# Mutating an antibody Fv against Armatimonas rosea DinB

The target is the putative damage-inducible protein DinB from Armatimonas rosea, or possibly one domain of it.

Target sequence: MLATLTAGLSEEQLNFTAGPERFTVREVVAHMADLEEVFLERLQRTVAEDEPFLPDWDEDQAALDNHYAQSALAETLARFTAHRASVLAFLAALPPAAWHRTSLRQDKRCDLLGMAAILLGHDGYHLKQLVEYREQILAGAVS

Starting Fv, numbered sequentially along each chain: VH: EVQLLESGGGLVQPGGSLRLSCAASGFDIIDYKMNWVRQAPGKGLEWVSSISSFSGSTYYADSVKGRFTISRDNSKNTLYLQMNSLRAEDTAVYYCAGTLHFRGMSVWGQGTTVTVSS VL: DIQMTQSPSSLSASVGDRVTITCRSSQRIQRRTNWYQQKPGKAPKLLIFVITRLYSGVPSRFRGSGSETDFTLTISGLQPEDSATYYCQQQDYFGITFGGGTKVEIK

The predicted pose of the binder on its target:
């Protein structure tokens, strides 16, 4: 779906944003790729360790350090696709009991099922964002 | 238009409690790191607390840890600050402010005044 | 916590002057240093983020510079509407710190 939403966009269209401060198309894809990698590590640690403390991820610093504004769509799309495939393979291999294993982030406890639901919700939000961007692009907001 | 509007300030005695609200319009607060920033009379800006987008991670200045709780209700598009065990030094104008990604606090409310005195 | 030491605390200058405000952090900052302008009775306004980037609508006479621990806001060609208090800010992963402010007055 992500590949379809970004297919055929020009360099100028990849820099489209719906608001002056919001991520552009290319930045949203880069963000999603980084997040899939972060969540894969979180899921792996939650299975491998006993109720690990998971540090917060500084997504704002990642956007600066990983140069989202200059990111190449082909590279970030490939990274997202690879990390998503790894997440799906990891989840598919889990024994039923693993889904109830927990981790802590700040003072909040979350089980593996809840972590997967959070990832799906976040990805869904950004996919919806890209649908809205594509609609505005195709309506002539950017050629 | 993008707006933040604080409410809930007032006069309270030391040891008392107040709950501040910040209603957002023109944008969804789930996208933003939301902040409380205060300014005592004649003094500079002091960061109080933040809540991250989506994940809801919370952060507090040392001066308020254990006494203040930041929260939000995304369905009401509203940020909250629960202030307990108030002290005279908590007297200030309290601003809410929004940060999108790494861009600093680009959206500010007009502030609500909290006065803590006997 | 990171401390931001801002200087001078106040200055007085004429229209057209070039003024410089400095901010020093107690620790190295990974590029998230911001600057704000505040006029009496008003909320602060974002001027500059990520050390050098002008926020939308900010006049080009404002310029940010610096790295690691030392940061500077420069106003080239001071205007009457620039009379305000200016704050630097760092945004660390675990917290946010403002400088003490610099009051700029027009002679």
């Amino acid at each position: 779906m992500l590949a379809t939403l970004t297919a055929g966009l020009s360099e100028e269209q990849l820099n489209f944003t719906a608001g002056p401060e919001r991520f552009t198309v290319r930045e949203v894809v880069a963000h999603m790729a980084d997040l899939e990698e972060v969540f894969l590590e979180r899921l792996q640690r939650t299975v491998a360790e006993d109720e690990p403390f998971l540090p917060d991820w500084d997504e704002d610093q990642a956007a600066l350090d990983n140069h989202y504004a200059q990111s190449a769509l082909a590279e970030t799309l490939a990274r997202f696709t690879a990390h998503r495939a790894s997440v799906l393979a990891f989840l598919a291999a889990l024994p039923p009991a693993a889904w109830h294993r927990t981790s802590l982030r700040q003072d909040k406890r979350c089980d593996l099922l809840g972590m997967a639901a959070i990832l799906l919700g976040h990805d869904g939000y950004h996919l919806k964002q890209l649908v809205e961007y594509r609609e505005q692009i195709l309506a002539g907001a950017v050629s | 238009e993008v707006q933040l509007l604080e409410s809930g300030g007032g006069l309270v005695q030391p040891g008392g409690s107040l709950r501040l609200s910040c209603a957002a319009s023109g944008f969804d607060i789930i996208d933003y790191k939301m902040n409380w920033v205060r300014q005592a009379p004649g003094k500079g800006l002091e960061w109080v607390s933040s809540i991250s987008s989506f994940s809801g991670s919370t952060y507090y200045a040392d001066s308020v840890k254990g006494r203040f709780t930041i929260s939000r209700d995304n369905s009401k598009n509203t940020l909250y600050l629960q202030m307990n065990s108030l002290r005279a030094e908590d007297t200030a104008v309290y601003y809410c402010a929004g940060t999108l990604h790494f861009r600093g606090m680009s959206v500010w409310g007009q502030g609500t005044t909290v006065t803590v005195s006997s | 916590d990171i401390q931001m030491t801002q200087s001078p605390s106040s200055l007085s200058a004429s229209v057209g002057d070039r003024v410089t405000i400095t901010c020093r952090s107690s620790q190295r900052i990974q590029r998230r240093t911001n600057w704000y302008q505040q006029k009496p009775g008003k909320a602060p306004k974002l001027l500059i983020f990520v050390i050098t980037r002008l926020y939308s609508g900010v006049p080009s006479r404002f310029r940010g510079s610096g790295s690691e621990t030392d940061f500077t806001l420069t106003i080239s060609g001071l205007q009457p509407e620039d009379s305000a208090t200016y704050y630097c800010q760092q945004q660390d992963y675990f917290g946010i710190t403002f400088g003490g402010g610099t009051k700029v007055e027009i002679k």

Every structure and every effect on binding described here comes from computation rather than experiment.

1. We begin with light-chain R32N, which ranks far below the starting design. This CDR-L1 arginine forms a salt bridge with target D58, hydrogen-bonds to target Q61 and lies against target L64. Asparagine has neither its charge nor its reach, a likely cause, although the variant cannot be reliably placed on the target.

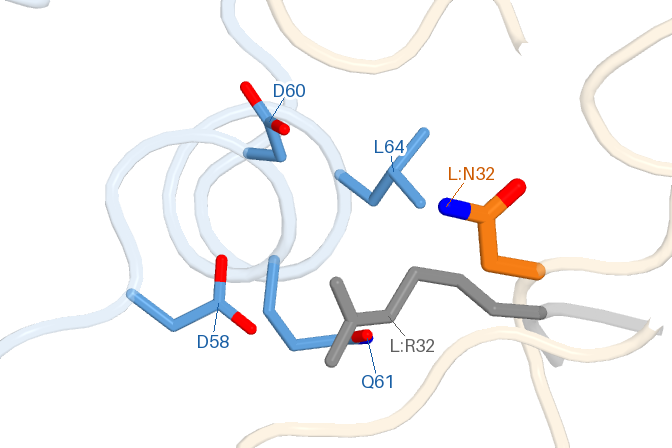
Light-chain R32N, with the old side chain in gray, the new one in orange, and target D58, D60, Q61 and L64 in blue. Dashes in these pictures mark polar contacts in a single prediction; only those that persist from model to model count as bonds in the text.

2. Heavy-chain D31G is expected to reduce affinity. The aspartate in CDR-H1 pairs with target R22 and hydrogen-bonds to target Y125, whereas glycine only grazes that tyrosine. Contacts come and go elsewhere, but apparently nothing makes up for the missing carboxylate.

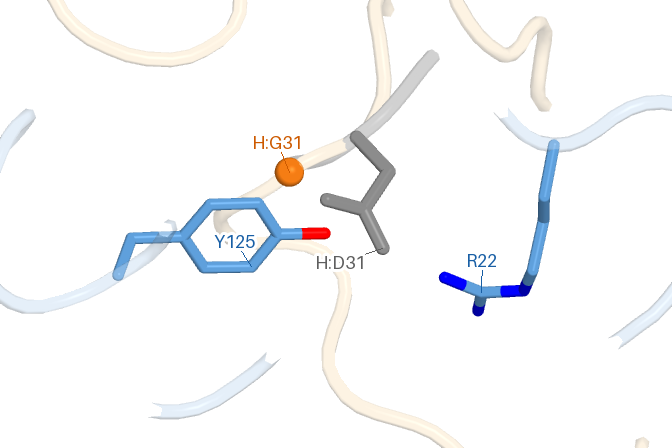
Heavy-chain D31G beside target R22 and Y125.

3. Combining heavy-chain F102R with light-chain R31A gives a variant that ranks much lower. Both original side chains rest on target L64, with the phenylalanine also covering target A63 and the arginine pairing with target D65. No trustworthy model of the new complex emerges. The hold on this helix probably suffers, but we cannot divide the blame between the mutations.

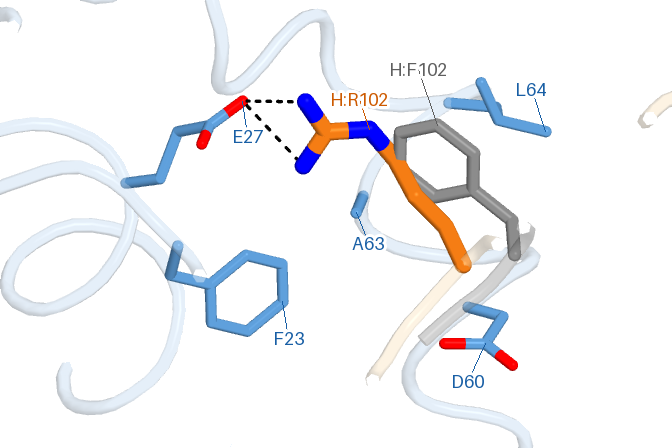
Heavy-chain F102R with target F23, E27, D60, A63 and L64.

4. With heavy-chain H101G, predicted affinity falls sharply. The histidine in CDR-H3 sits against target F23. Glycine removes that ring and may also loosen the loop, though the modelled binding mode is too uncertain to show what happens.

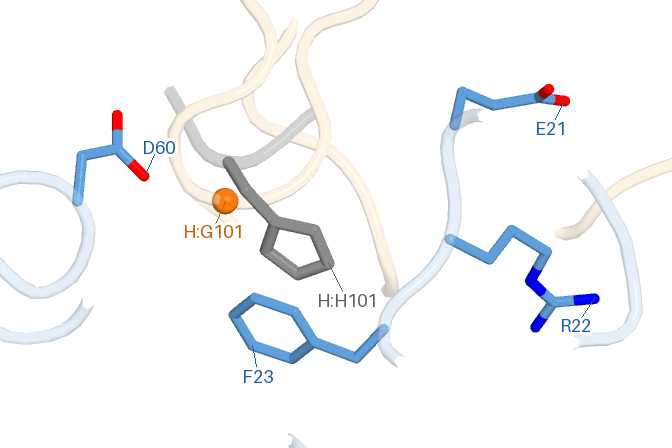
Heavy-chain H101G near target E21, R22, F23 and D60.

5. Heavy-chain S106N leaves the ranking essentially unchanged. The serine hydrogen-bonds to target E21, while asparagine finds no lasting contact, so that bond seems dispensable. The starting Fv remains the best design so far.

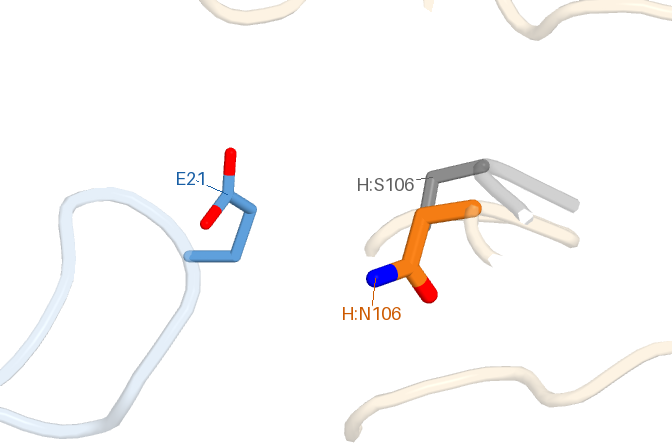
Heavy-chain S106N and target E21.

6. Heavy-chain R103H ranks higher and becomes the best design so far. Like arginine, histidine lies against target E21 and hydrogen-bonds to its backbone, so the local contacts do not explain the gain. Farther away, light-chain Y93 shifts from target D56 toward E59 and D60, and heavy-chain S53 loses its hydrogen bond to target E59. We carry R103H forward.

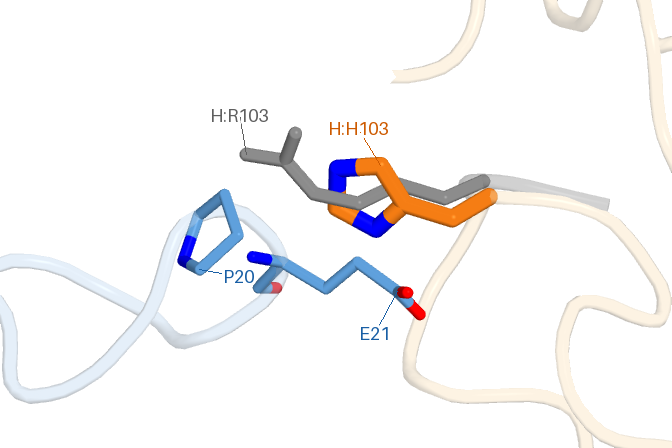
Heavy-chain R103H beside target P20 and E21.

7. Heavy-chain H101N ranks below the best design so far. Asparagine keeps the contact with target F23 and even adds a hydrogen bond to the backbone of target E21. Taken with the glycine result, this suggests that the histidine ring provides a fit that an extra polar bond cannot replace.

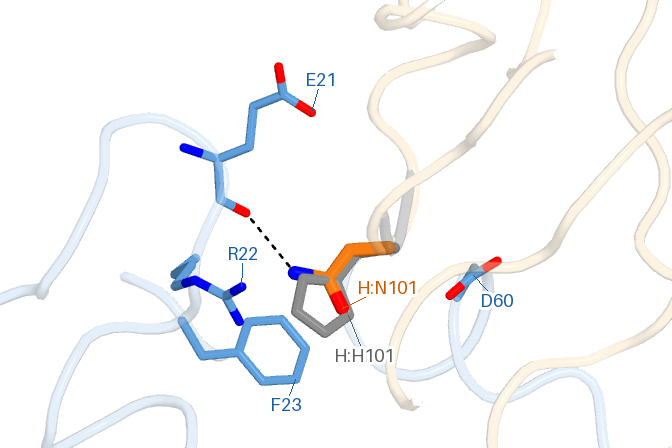
Heavy-chain H101N with target E21, R22, F23 and D60.

8. For heavy-chain Y59L, the expectation is reduced affinity. This CDR-H2 tyrosine hydrogen-bonds to target D56 and leans on target Q106, and leucine maintains neither contact. A hydroxyl held at the end of a rigid ring plausibly suits the aspartate, which a shorter, nonpolar side chain cannot engage in the same way.

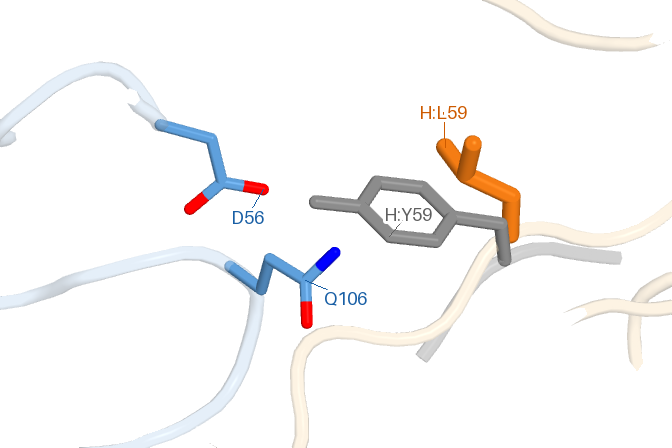
Heavy-chain Y59L near target D56 and Q106.

9. Heavy-chain S53Y together with light-chain V50W ranks far lower. The serine only brushes target E59, and the valine rests on target L64. Both replacements are much bulkier, so crowding is a reasonable guess, but there is no dependable structure for this variant and either mutation could be responsible.

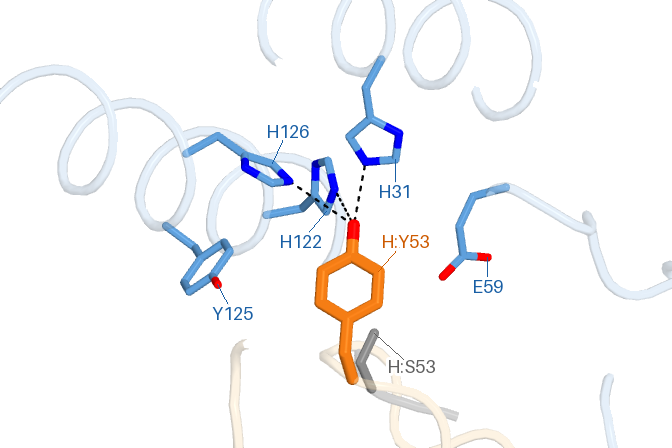
Heavy-chain S53Y among target H31, E59, H122, Y125 and H126.

10. Heavy-chain F54Y is expected to reduce affinity. Either ring lies against target H122 and Y125, but the added hydroxyl gains no hydrogen bond to the target, and heavy-chain D31 stops packing against target Y125. Perhaps a polar group is costly to accommodate here.

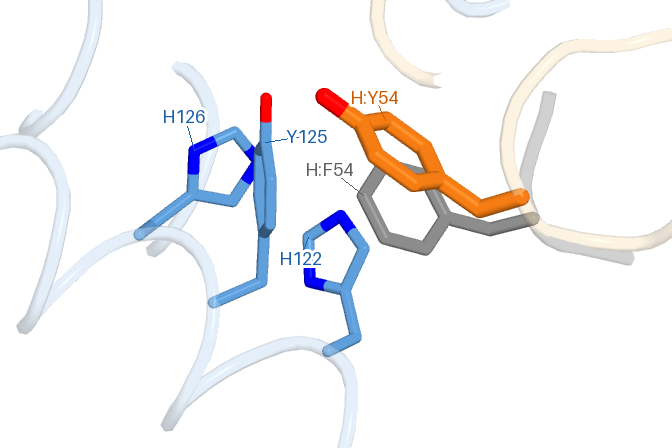
Heavy-chain F54Y with target H122, Y125 and H126.

11. Light-chain Q30Y/Y93I ranks about level with the best design so far and is not kept. Position 30 bonds to target Q61 through its own backbone, so that contact survives the new side chain. At position 93, tyrosine covers target D58, E59 and D60, while isoleucine covers D56, W57 and D58. Neighbouring light-chain F94 loses some packing. The mutations may each be neutral, or they may offset one another.

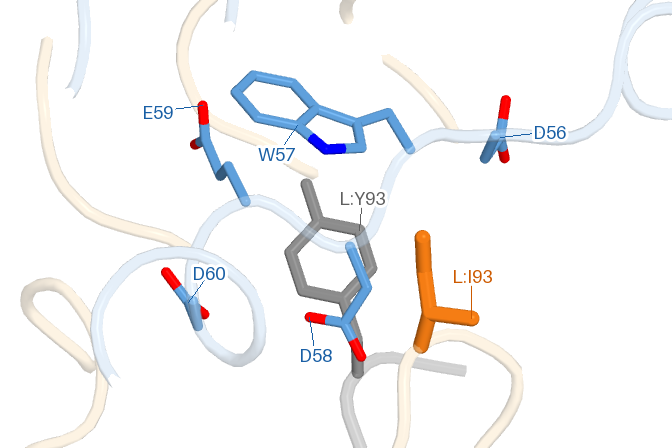
Light-chain Y93I alongside target residues D56 through D60.

12. Heavy-chain S57D is expected to enhance affinity. The serine hydrogen-bonds to target D56, whereas aspartate forms a salt bridge with target R105 and rests against target Q106. The new charge pair is the likeliest source of the gain, although packing also shifts elsewhere. S57D joins R103H in the best design so far.

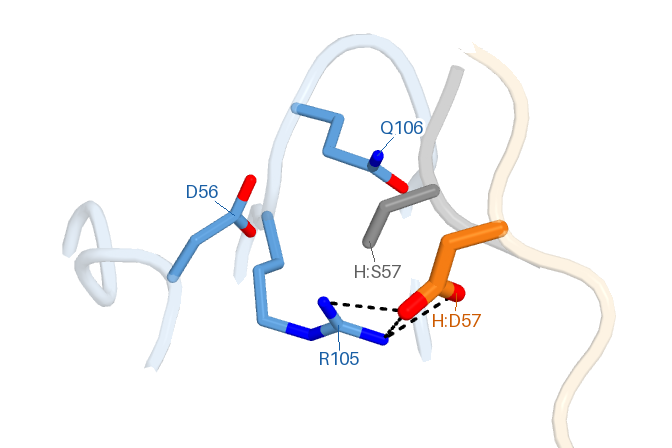
Heavy-chain S57D with target D56, R105 and Q106.

13. Heavy-chain F54L makes no appreciable difference to the ranking, so phenylalanine stays. Leucine gives up the contact with target G121 but still meets target H122 and Y125. Since tyrosine fares worse here, nonpolar character appears to matter more than an aromatic ring.

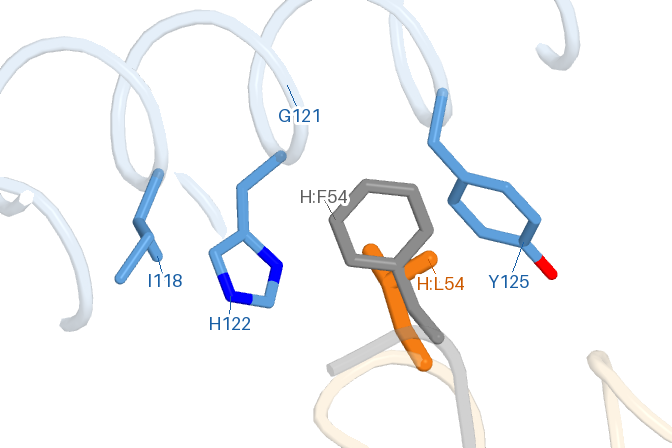
Heavy-chain F54L near target I118, G121, H122 and Y125.

14. Light-chain Y55R/Y93F ranks higher, and both mutations are carried forward. At position 55 in CDR-L2, a salt bridge to target E21 replaces the tyrosine's hydrogen bond and packing there. At position 93 in CDR-L3, the tyrosine has by now lost steady contact with the target, while phenylalanine settles against target D56, W57 and D58. Better charge pairing, restored packing or both could account for the gain, since neither mutation is tested alone.

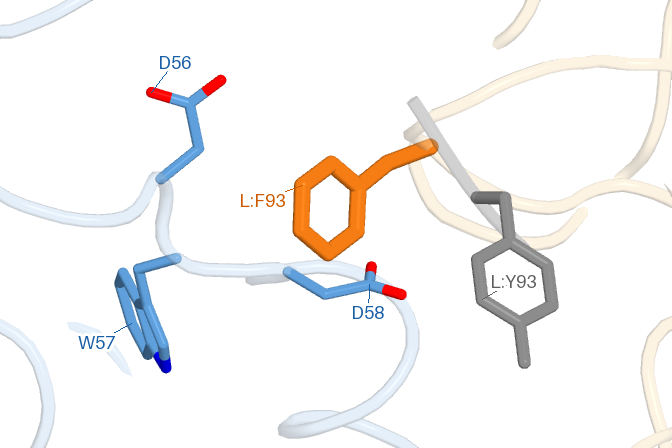
Light-chain Y93F beside target D56, W57 and D58.

15. Heavy-chain Y59H ranks lower than the best design so far. Tyrosine both touches and hydrogen-bonds to target D56, while histidine scarcely reaches target D56 or Q106. As with leucine, the likely problem is that the side chain cannot put a hydrogen-bond donor where the tyrosine hydroxyl sits.

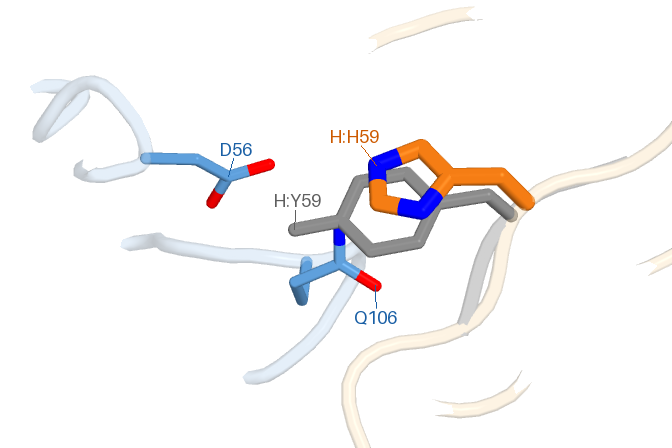
Heavy-chain Y59H with target D56 and Q106.

The best design overall is variant 14, carrying heavy-chain S57D/R103H and light-chain Y55R/Y93F. It ranks far above the start, and its interface is predicted with confidence.

Final sequence: VH: EVQLLESGGGLVQPGGSLRLSCAASGFDIIDYKMNWVRQAPGKGLEWVSSISSFSGDTYYADSVKGRFTISRDNSKNTLYLQMNSLRAEDTAVYYCAGTLHFHGMSVWGQGTTVTVSS VL: DIQMTQSPSSLSASVGDRVTITCRSSQRIQRRTNWYQQKPGKAPKLLIFVITRLRSGVPSRFRGSGSETDFTLTISGLQPEDSATYYCQQQDFFGITFGGGTKVEIK

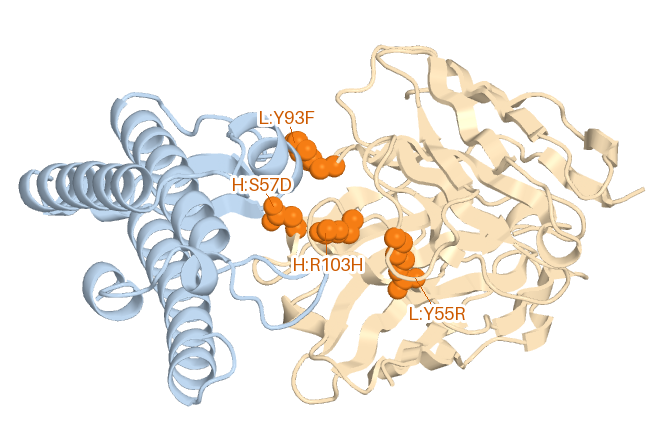
The whole final complex, with the target in pale blue, the binder in pale orange and the side chains that differ from the start as orange spheres.

So what does this target want from a binder? The predictions favor opposite charges facing its charged residues. On the heavy chain, that means D31 for target R22 and D57 for target R105, with K33 also pairing with target D60 in the final model. On the light chain, it means R32 for target D58 and probably R31 for target D65 and R55 for target E21, though those last two positions are changed only alongside others.

Around these charges, the models prefer particular shapes. Heavy-chain Y59 reaches target D56, heavy-chain H101 fits against target F23, and histidine outranks arginine at heavy-chain position 103, beside target E21. Target H122 and Y125 take either phenylalanine or leucine at heavy-chain position 54. With support only from paired mutations, the predictions also favor heavy-chain F102 on target A63 and L64, and light-chain F93 along target D56 to D58.

They argue against shortening the side chains at light-chain position 32 or heavy-chain positions 31, 59 and 101, adding a hydroxyl to heavy-chain F54, and placing large aromatics at heavy-chain position 53 and light-chain position 50 together.